The surface that the binder covers is a stretch of β-sheet, rich in aromatic and aliphatic side chains, together with the more polar loops beside it. It belongs to a bacterial Zn-ribbon domain-containing OB-fold protein.

Target sequence: MAVRFNQRYAQYFFEPVAESFEEEHWNAIKRRELVFQRCAKCETWLHPPRPMCYKCHSYDLEWVKSSGRGKIYSWVTFTREANPFYRIPYEVVLVEMDDEKGVRFISNMAEGNAEDLYIGMPVELVWVDVTKEQPLPMFRPAK

The starting design is a minibinder of 63 residues: MVRIVAIIIDPNYLLIELEDGSYFESDVDSEDDDHVEARLYLPDGYYVDIDIHGNDVKLKYHR

Predicted starting complex, target first:
């Protein structure tokens, strides 16, 4: 299967501020590390990145490296090409992360067949270079 | 059944929100073609055929 990805996914969540609360997420991706926020006070996991914990309102948020293991929570397959950059069919997956309770991560399948996807399917992180300087975290069926 | 509660359509952006707070985002190109066809597979095993023409949205839920 050819790799399909949404190149604007990362830019959509990025705010161009030097001290942006999203900055470490994207810095870690350049190092091929997937990180999620966890509140140091109440241990709530947060995604997408936020300036404070929505549960206890602490600003004490730490970045924690994920194992990258999860399960397919949901997905959408686009069957009509609206962008000639994307090959059709093209899928966007929502991965429920195994170790980061409550985190559902939007990504793509880098490997495997779209027709083999199912709810609860175990998946694992794989890094895909979408440009010369930009890896993205994508998923494949877990072995 | 987890249902779609919102679809946001902008010239280059599509967001599909589910009632459990989950959402999908995708780039779309709306220059001369604002027709999107998709199938959304819900966490409870149902799926939804989504057909968007400009601002007209049709949803068909299936088991």
């Amino acid at each position: 299967m050819a790799v399909r990805f949404n190149q604007r996914y990362a830019q959509y969540f990025f705010e161009p501020v030097a001290e942006s609360f999203e900055e470490e997420h994207w810095n870690a991706i350049k190092r091929r590390e997937l990180v999620f926020q966890r509140c140091a006070k109440c241990e709530t996991w947060l995604h997408p990145p936020r300036p404070m914990c929505y549960k206890c309102h602490s600003y004490d948020l730490e970045w924690v490296k994920s194992s990258g293991r999860g399960k397919i929570y949901s997905w959408v397959t686009f069957t009509r090409e609206a962008n000639p950059f994307y090959r059709i069919p093209y899928e966007v997956v929502l991965v429920e992360m195994d170790d980061e309770k409550g985190v559902r991560f939007i990504s793509n399948m880098a490997e495997g067949n779209a027709e083999d996807l199912y709810i609860g399917m175990p998946v694992e992180l794989v890094w895909v270079d979408v440009t010369k300087e930009q890896p993205l975290p994508m998923f494949r069926p877990a072995k | 059944m987890v249902r779609i509660v919102a679809i946001i359509i902008d010239p280059n952006y599509l967001l599909i929100e589910l009632e459990d707070g989950s959402y999908f985002e995708s780039d779309v190109d709306s220059e001369d073609d604002d027709h999107v066809e998709a199938r959304l597979y819900l966490p409870d095993g149902y799926y939804v055929d989504i057909d968007i023409h400009g601002n007209d949205v049709k949803l068909k839920y299936h088991r």

The binder's fourth strand pairs edge to edge with the target strand running from Tyr73 to Phe78, while its second and third strands lay side chains across the neighbouring sheet. Each candidate is made from the running best, initially the starting design, and every mutation is in the binder. All complexes described here are models, and the binding outcomes are predictions drawn from them rather than measurements.

## Candidate 1: p.Tyr41His

Swapped into the running best, p.Tyr41His does not appreciably alter predicted binding. On the fourth strand, histidine keeps tyrosine's backbone hydrogen bonds to target Ser74 and Trp75, and still rests against the tryptophan. Either ring seems adequate where the main chain supplies the pairing. Tyr41 is retained.

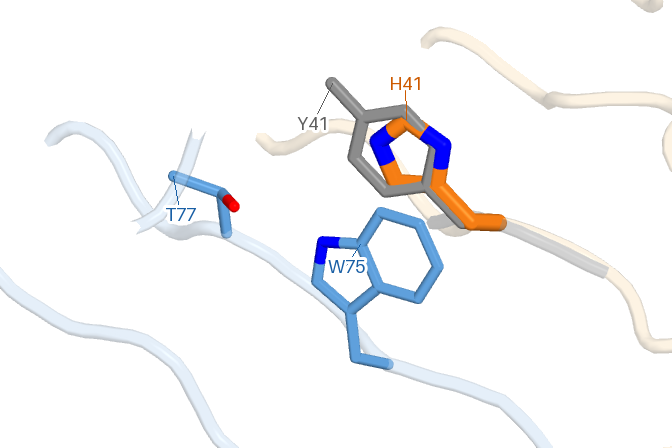
The p.Tyr41His site beside target Trp75 and Thr77, with the old side chain in gray, the new one in orange and target residues in blue. In every panel, a dashed line is a polar contact in that particular model; the text counts only contacts that most of the models share.

## Candidate 2: p.Leu15Tyr

The second-strand mutation p.Leu15Tyr leaves modelled binding about as it is. Neither leucine nor tyrosine touches the target consistently, so the added ring and hydroxyl apparently have no partner. The mutation is not adopted.

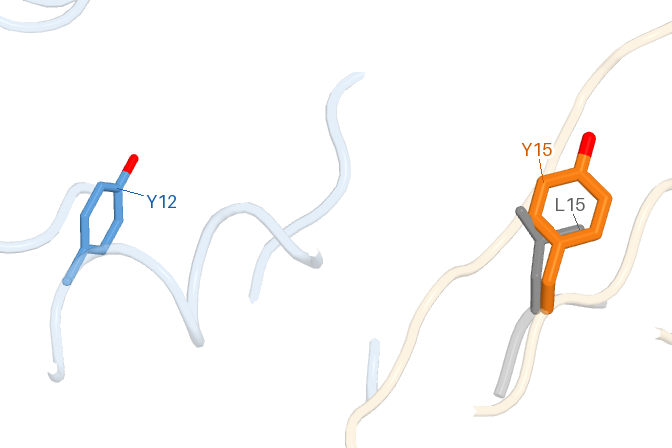
The p.Leu15Tyr site, shown with target Tyr12.

## Candidate 3: p.Leu18Phe and p.Ser22Pro

As a result of p.Leu18Phe and p.Ser22Pro, predicted affinity falls sharply. Beforehand, binder Leu18 grazes target Ser74 and binder Ser22 hydrogen-bonds to target Arg104; afterwards, the binder cannot be placed reliably. Proline lacks an amide hydrogen and may disrupt the third strand, while phenylalanine may crowd the second. Their effects cannot be separated, and both are discarded.

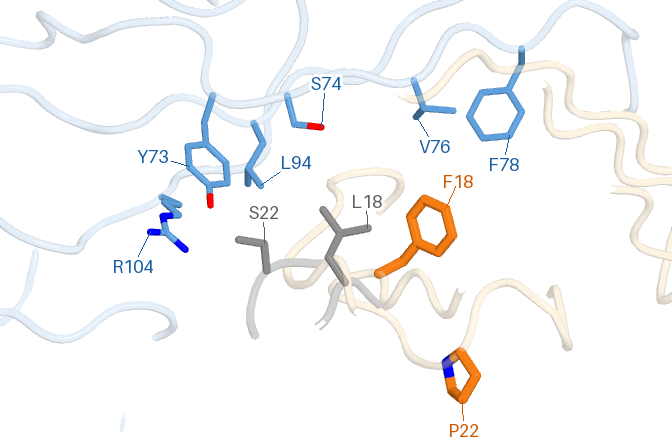
The p.Leu18Phe and p.Ser22Pro variant laid onto the earlier pose, near target Tyr73, Ser74 and Arg104.

## Candidate 4: p.Asp29Val and p.Glu37Gln

Following p.Asp29Val and p.Glu37Gln, the modelled complex shows essentially unchanged binding. In a binder loop, valine keeps aspartate's contact with target Asn83 and adds a main-chain hydrogen bond to it. On the fourth strand, glutamine preserves glutamate's backbone bonds to target Thr79 and Arg80. Neither negative charge appears essential, and the running best stands.

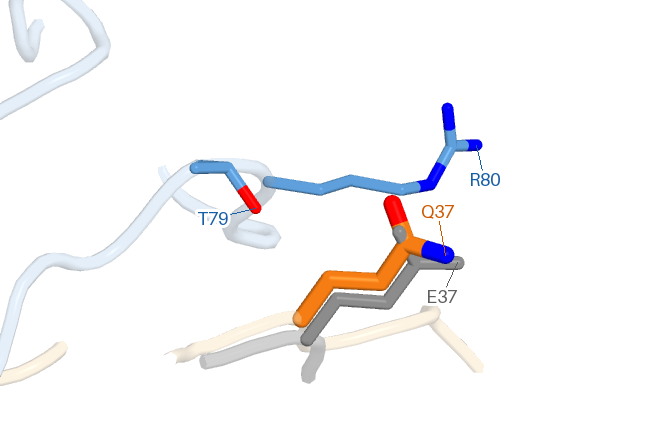
The p.Glu37Gln site with target Thr79 and Arg80.

## Candidate 5: p.Phe24Thr

The p.Phe24Thr variant's affinity is estimated to be lower than that of the running best. From the third strand, phenylalanine spans a largely hydrophobic patch formed by target Ser74, Trp75, Val76, Val92 and Leu94. Threonine only skims this region, probably being too short and polar to fill it. Binder Ser22 also loses its hydrogen bond to target Arg104, and binder Glu37 its main-chain bond to target Arg80. Phe24 stays.

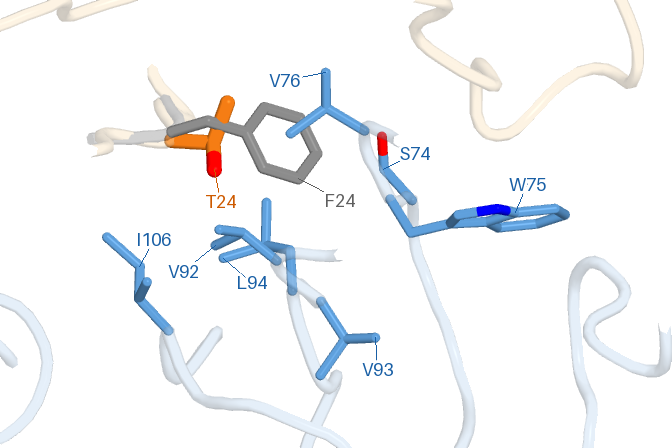
The p.Phe24Thr site among target Val76, Val92, Leu94 and Ile106.

## Candidate 6: p.Leu18Ala and p.Leu40Tyr

The paired strand mutations p.Leu18Ala and p.Leu40Tyr greatly weaken predicted binding. Alanine gives up a marginal contact with target Ser74, while tyrosine meets target Val76 as leucine does. Binder Ser22 gains contact with target Tyr73, but binder Asp20 and Ser22 lose their polar links to target Arg104, and binder Tyr41 its backbone bond to target Ser74. A cavity at position 18, excess bulk at 40, or both may unsettle this end of the interface. Neither mutation is kept.

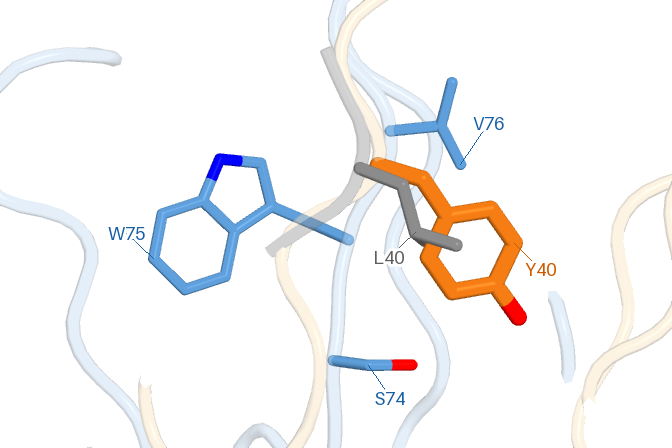
The p.Leu40Tyr site with target Ser74, Trp75 and Val76.

## Candidate 7: p.Tyr13Phe and p.Phe24Tyr

Introduced into the running best, p.Tyr13Phe and p.Phe24Tyr impair computed binding. Position 13, on the second strand, makes no lasting target contact with either ring. Binder Tyr24 covers the same patch as phenylalanine and adds hydrogen bonds to target Ser74 and Trp75. Burying its hydroxyl may cost more than those bonds repay, although the pair does not isolate this effect. Both are set aside.

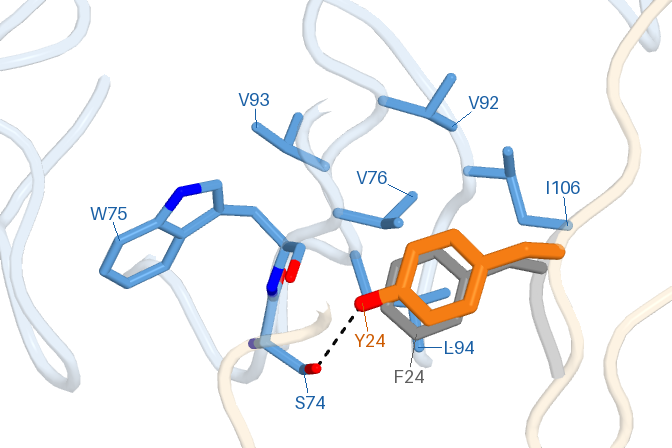
The p.Phe24Tyr site among target Ser74, Trp75, Val92 and Leu94.

## Candidate 8: p.Tyr13Asp and p.Asp29Tyr

With p.Tyr13Asp and p.Asp29Tyr, expected affinity holds. Binder position 13 still has no regular partner, and loop position 29 trades contact with target Asn83 for a main-chain hydrogen bond to target Ala82. Both positions seem tolerant of quite different chemistry, but the running best is unchanged.

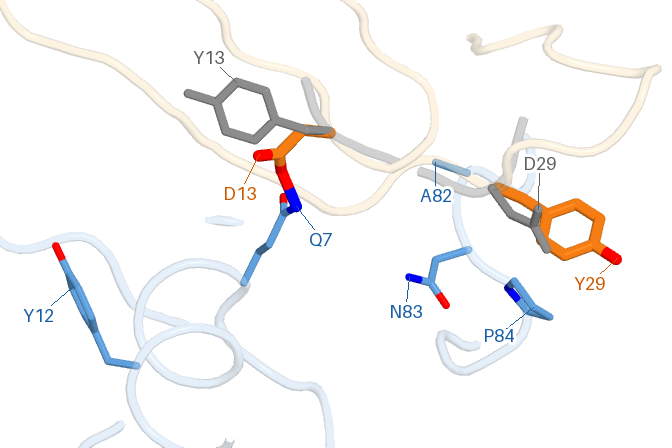
The p.Tyr13Asp and p.Asp29Tyr sites with target Gln7, Tyr12, Ala82 and Asn83.

## Candidate 9: p.Glu37Phe and p.Leu42Val

Following p.Glu37Phe and p.Leu42Val, both on the fourth strand, the modelled complex shows impaired binding. Phenylalanine keeps the backbone pairing with target Thr79 but loses glutamate's contacts with target Arg80, which also loses its salt bridge to binder Asp33 and its side-chain contacts with binder His35. Valine, like leucine, only brushes the target. The disturbed arginine network is a plausible cause, though valine may contribute, and neither mutation is kept.

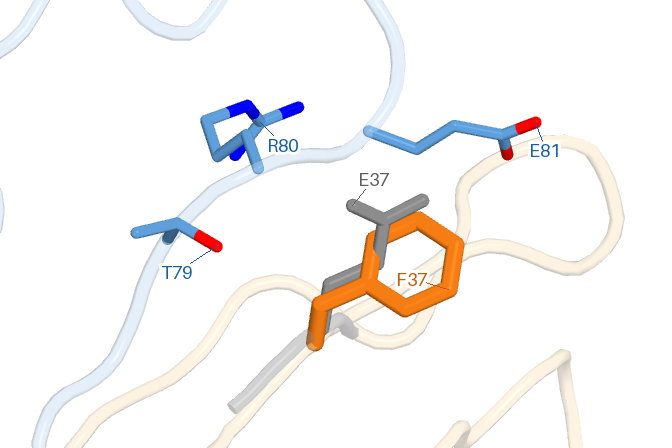
The p.Glu37Phe site with target Thr79, Arg80 and Glu81.

## Candidate 10: p.Leu40Met

The p.Leu40Met variant's affinity is estimated to be close to that of the running best. Methionine, flexible and similarly hydrophobic, takes over leucine's contact with target Val76. The hydrogen bond from binder Ser22 to target Arg104 disappears without evident cost, suggesting that it is dispensable. Leu40 remains.

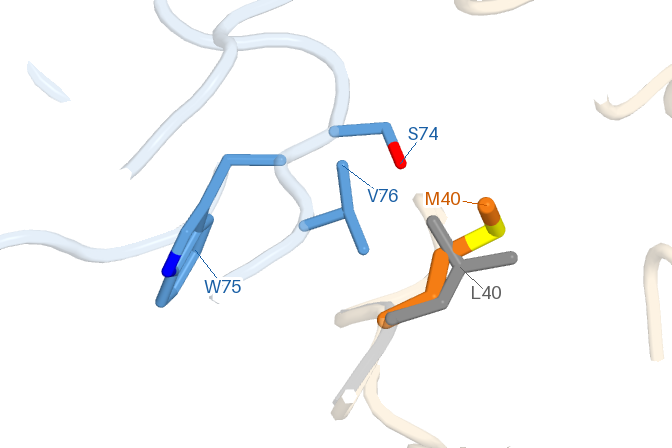
The p.Leu40Met site with target Ser74, Trp75 and Val76.

## Candidate 11: p.Glu25Ile and p.Ser26Ala

Swapped into the running best, p.Glu25Ile and p.Ser26Ala boost predicted binding. Isoleucine, like glutamate, lightly touches target Val92 and Ile106, and now grazes target Arg8; alanine replaces serine against target Phe78. Binder Asp33 loses its salt bridge to target Arg80.

These contacts do not readily explain the gain. Less polar residues may suit the hydrophobic surface, and β-branched isoleucine may steady the third strand, but neither mutation can be credited alone. Both enter the new running best.

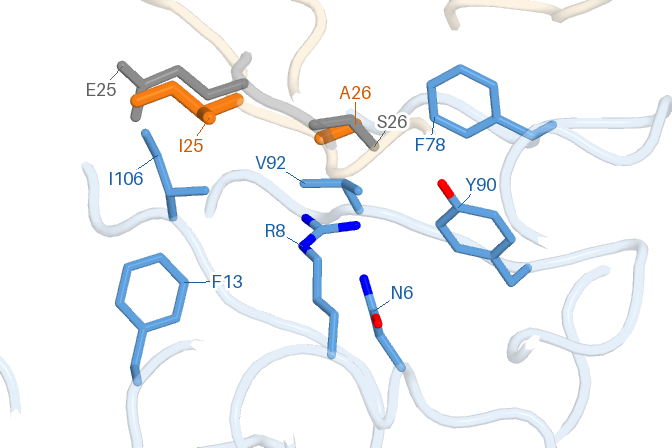
The p.Glu25Ile and p.Ser26Ala sites with target Arg8, Phe78, Val92 and Ile106.

## Candidate 12: p.Phe24Leu

The aromatic-to-aliphatic mutation p.Phe24Leu leaves predicted binding much as it is. Leucine still reaches target Trp75, Val92 and Leu94, though it covers less of the patch. Binder Asp33 regains target Arg80, while binder Ser22 releases target Arg104. A sizeable nonpolar side chain apparently suffices without a ring. The running best keeps Phe24.

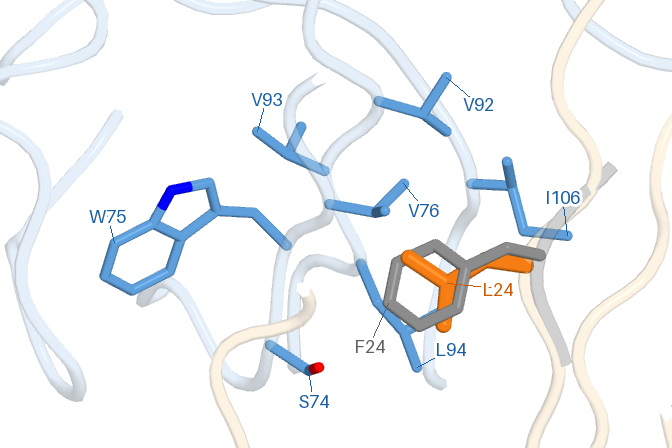
The p.Phe24Leu site among target Trp75, Val92 and Leu94.

## Candidate 13: p.Leu14Phe

As a result of p.Leu14Phe, computed affinity decreases. Both side chains lie against target Phe78 from the second strand, so the contacts alone offer no explanation. The larger, rigid ring may fit poorly where binder Ala26, Val36 and Ala38 also converge. Leu14 is retained.

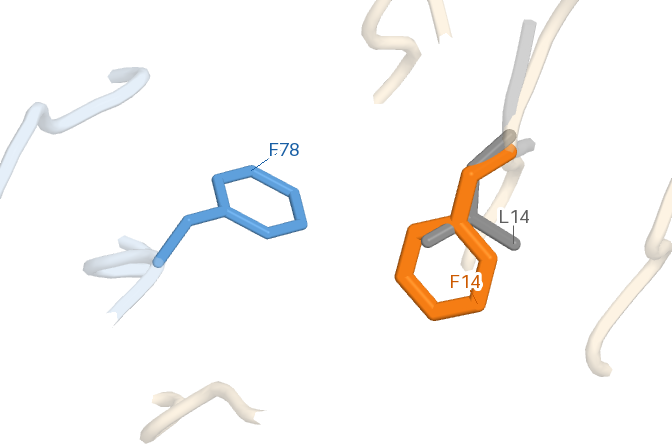
The p.Leu14Phe site beside target Phe78.

## Candidate 14: p.Ala38Ile

Following p.Ala38Ile, the modelled complex shows severely impaired binding. Alanine's methyl group sits against target Phe78 in the middle of the paired fourth strand, and isoleucine touches target Thr77 as well. Despite the added contact, its branched bulk probably hinders the close approach of the two strands. Ala38 stays.

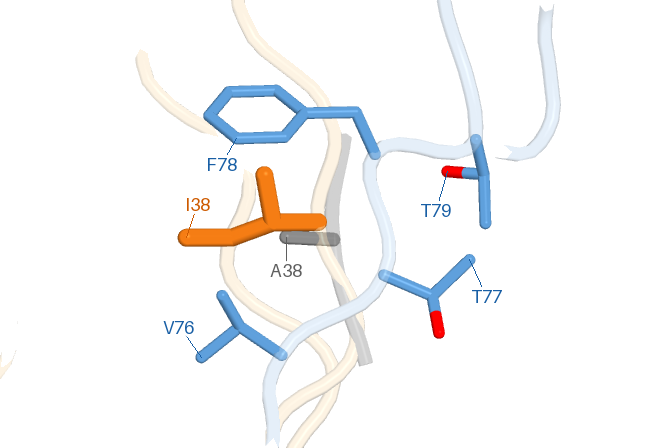
The p.Ala38Ile site along target Val76, Thr77, Phe78 and Thr79.

## Candidate 15: p.Phe24Met and p.Arg39Lys

The affinity of the variant carrying p.Phe24Met and p.Arg39Lys is estimated to be near that of the running best. Methionine covers much of phenylalanine's patch, including target Trp75, Val92 and Leu94, consistent with a need for nonpolar bulk. Lysine preserves arginine's charge and its main-chain bond to target Thr77. The salt bridge from binder Asp33 to target Arg80 returns, but neither mutation is adopted.

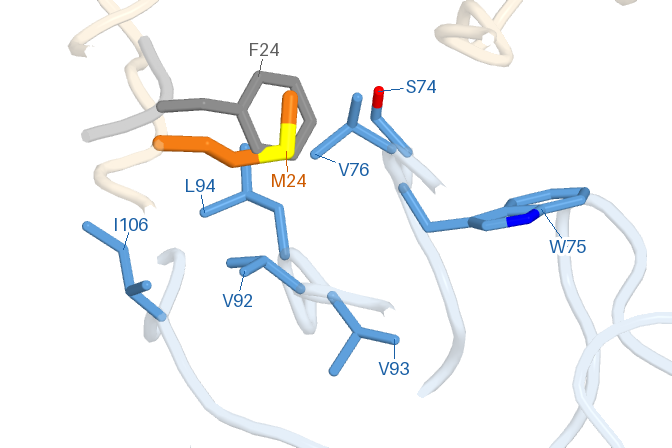
The p.Phe24Met site among target Ser74, Trp75, Val92 and Leu94.

## Candidate 16: p.Leu18Ile

Placed in the running best, p.Leu18Ile makes little difference to predicted binding. Leucine's faint contact with target Ser74 lapses, as does that between binder Phe24 and target Val93. Both seem peripheral, and isoleucine conserves the hydrophobic volume on the second strand. Leu18 remains.

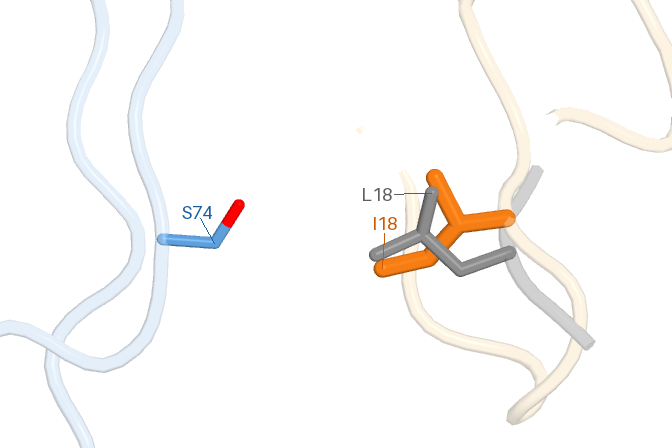
The p.Leu18Ile site with target Ser74.

## Candidate 17: p.Glu31Pro

The loop mutation p.Glu31Pro leaves expected binding about the same. Neither residue engages the target steadily, and the loop appears to accommodate proline's restricted backbone. The mutation is not carried forward.

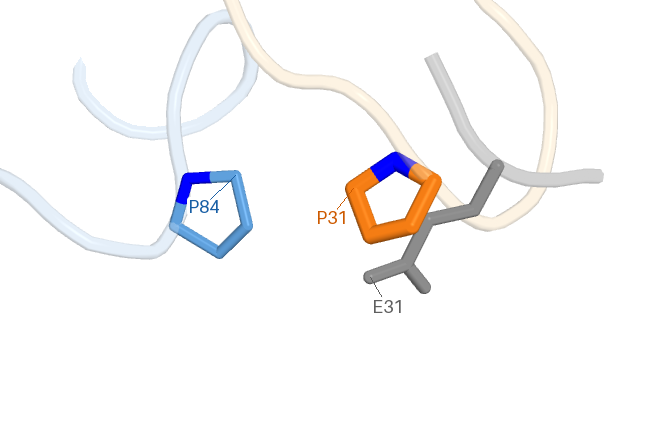
The p.Glu31Pro site, shown with target Pro84.

## Candidate 18: p.Leu40Ala

After p.Leu40Ala, predicted affinity holds. Whereas leucine rests on target Val76, alanine only skims it and the adjacent Trp75. The binder shifts its seating, and its Phe24 loses contact with target Val93. A large side chain thus seems unnecessary at position 40, though the running best retains leucine.

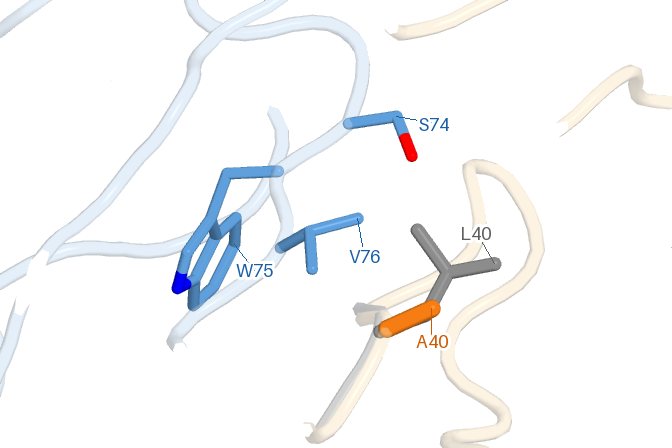
The p.Leu40Ala site with target Ser74, Trp75 and Val76.

## Candidate 19: p.Asp32Tyr

Following p.Asp32Tyr, the modelled complex shows improved binding. Aspartate in this binder loop has no stable partner, whereas tyrosine hydrogen-bonds to target Glu81 and lies along the target loop from Glu81 to Pro84. Binder Asp33 also recovers its salt bridge to target Arg80. The ring probably helps by covering more surface, and removing a negative charge near the target's glutamate may contribute. The mutation is kept.

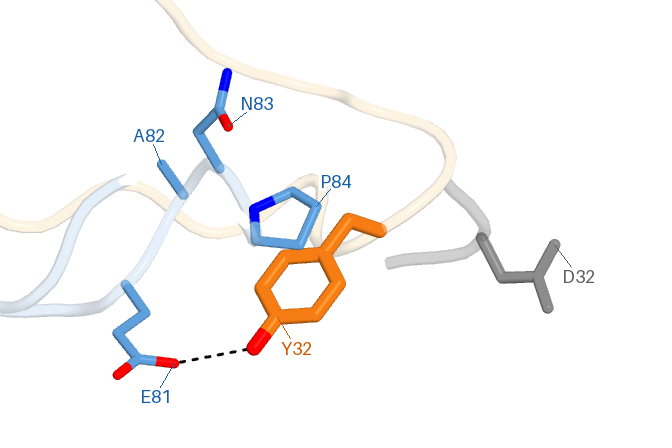
The p.Asp32Tyr site with target Glu81, Ala82, Asn83 and Pro84, the old binder laid onto the new pose.

## The resulting design and the target's preferences

The best design overall carries p.Glu25Ile, p.Ser26Ala and p.Asp32Tyr. It is predicted to bind better than the starting design, and its interface is modelled with confidence.

Final sequence: MVRIVAIIIDPNYLLIELEDGSYFIADVDSEYDDHVEARLYLPDGYYVDIDIHGNDVKLKYHR

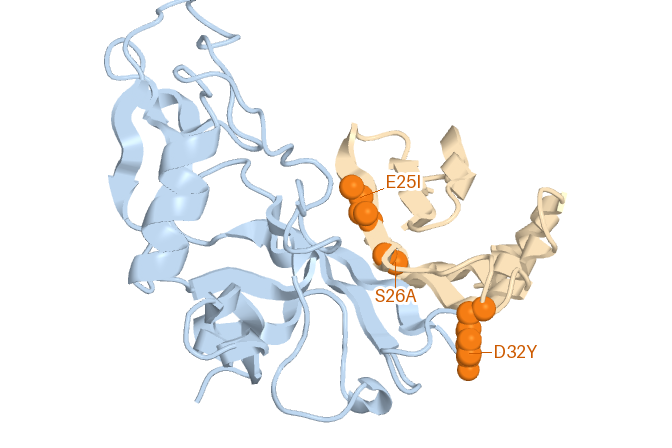
The whole final complex, with the target in pale blue, the binder in pale orange and the side chains that differ from the start as orange spheres.

The predictions favour a binder whose residues 37, 39 and 41 pair through the backbone with target Thr79, Thr77 and Trp75, and conservative side-chain changes are tolerated there. Binder position 24 needs a substantial nonpolar side chain over target Trp75, Val92 and Leu94: phenylalanine, leucine and methionine serve, whereas threonine and probably tyrosine do less well. Around target Phe78, alanine at binder position 38 and leucine at 14 are preferred to the bulkier residues tried.

At the margins, the models favour isoleucine and alanine together at binder positions 25 and 26, tyrosine at 32 against the target's Glu81 to Pro84 loop, and glutamate or glutamine at 37 beside target Arg80. Binder position 40 accepts leucine, methionine or alanine. The clearest change to avoid is branched bulk at 38. Proline at 22, aromatic rings at 37 or 40, and large size changes at 18 also warrant caution, although the evidence against each comes only from paired mutations.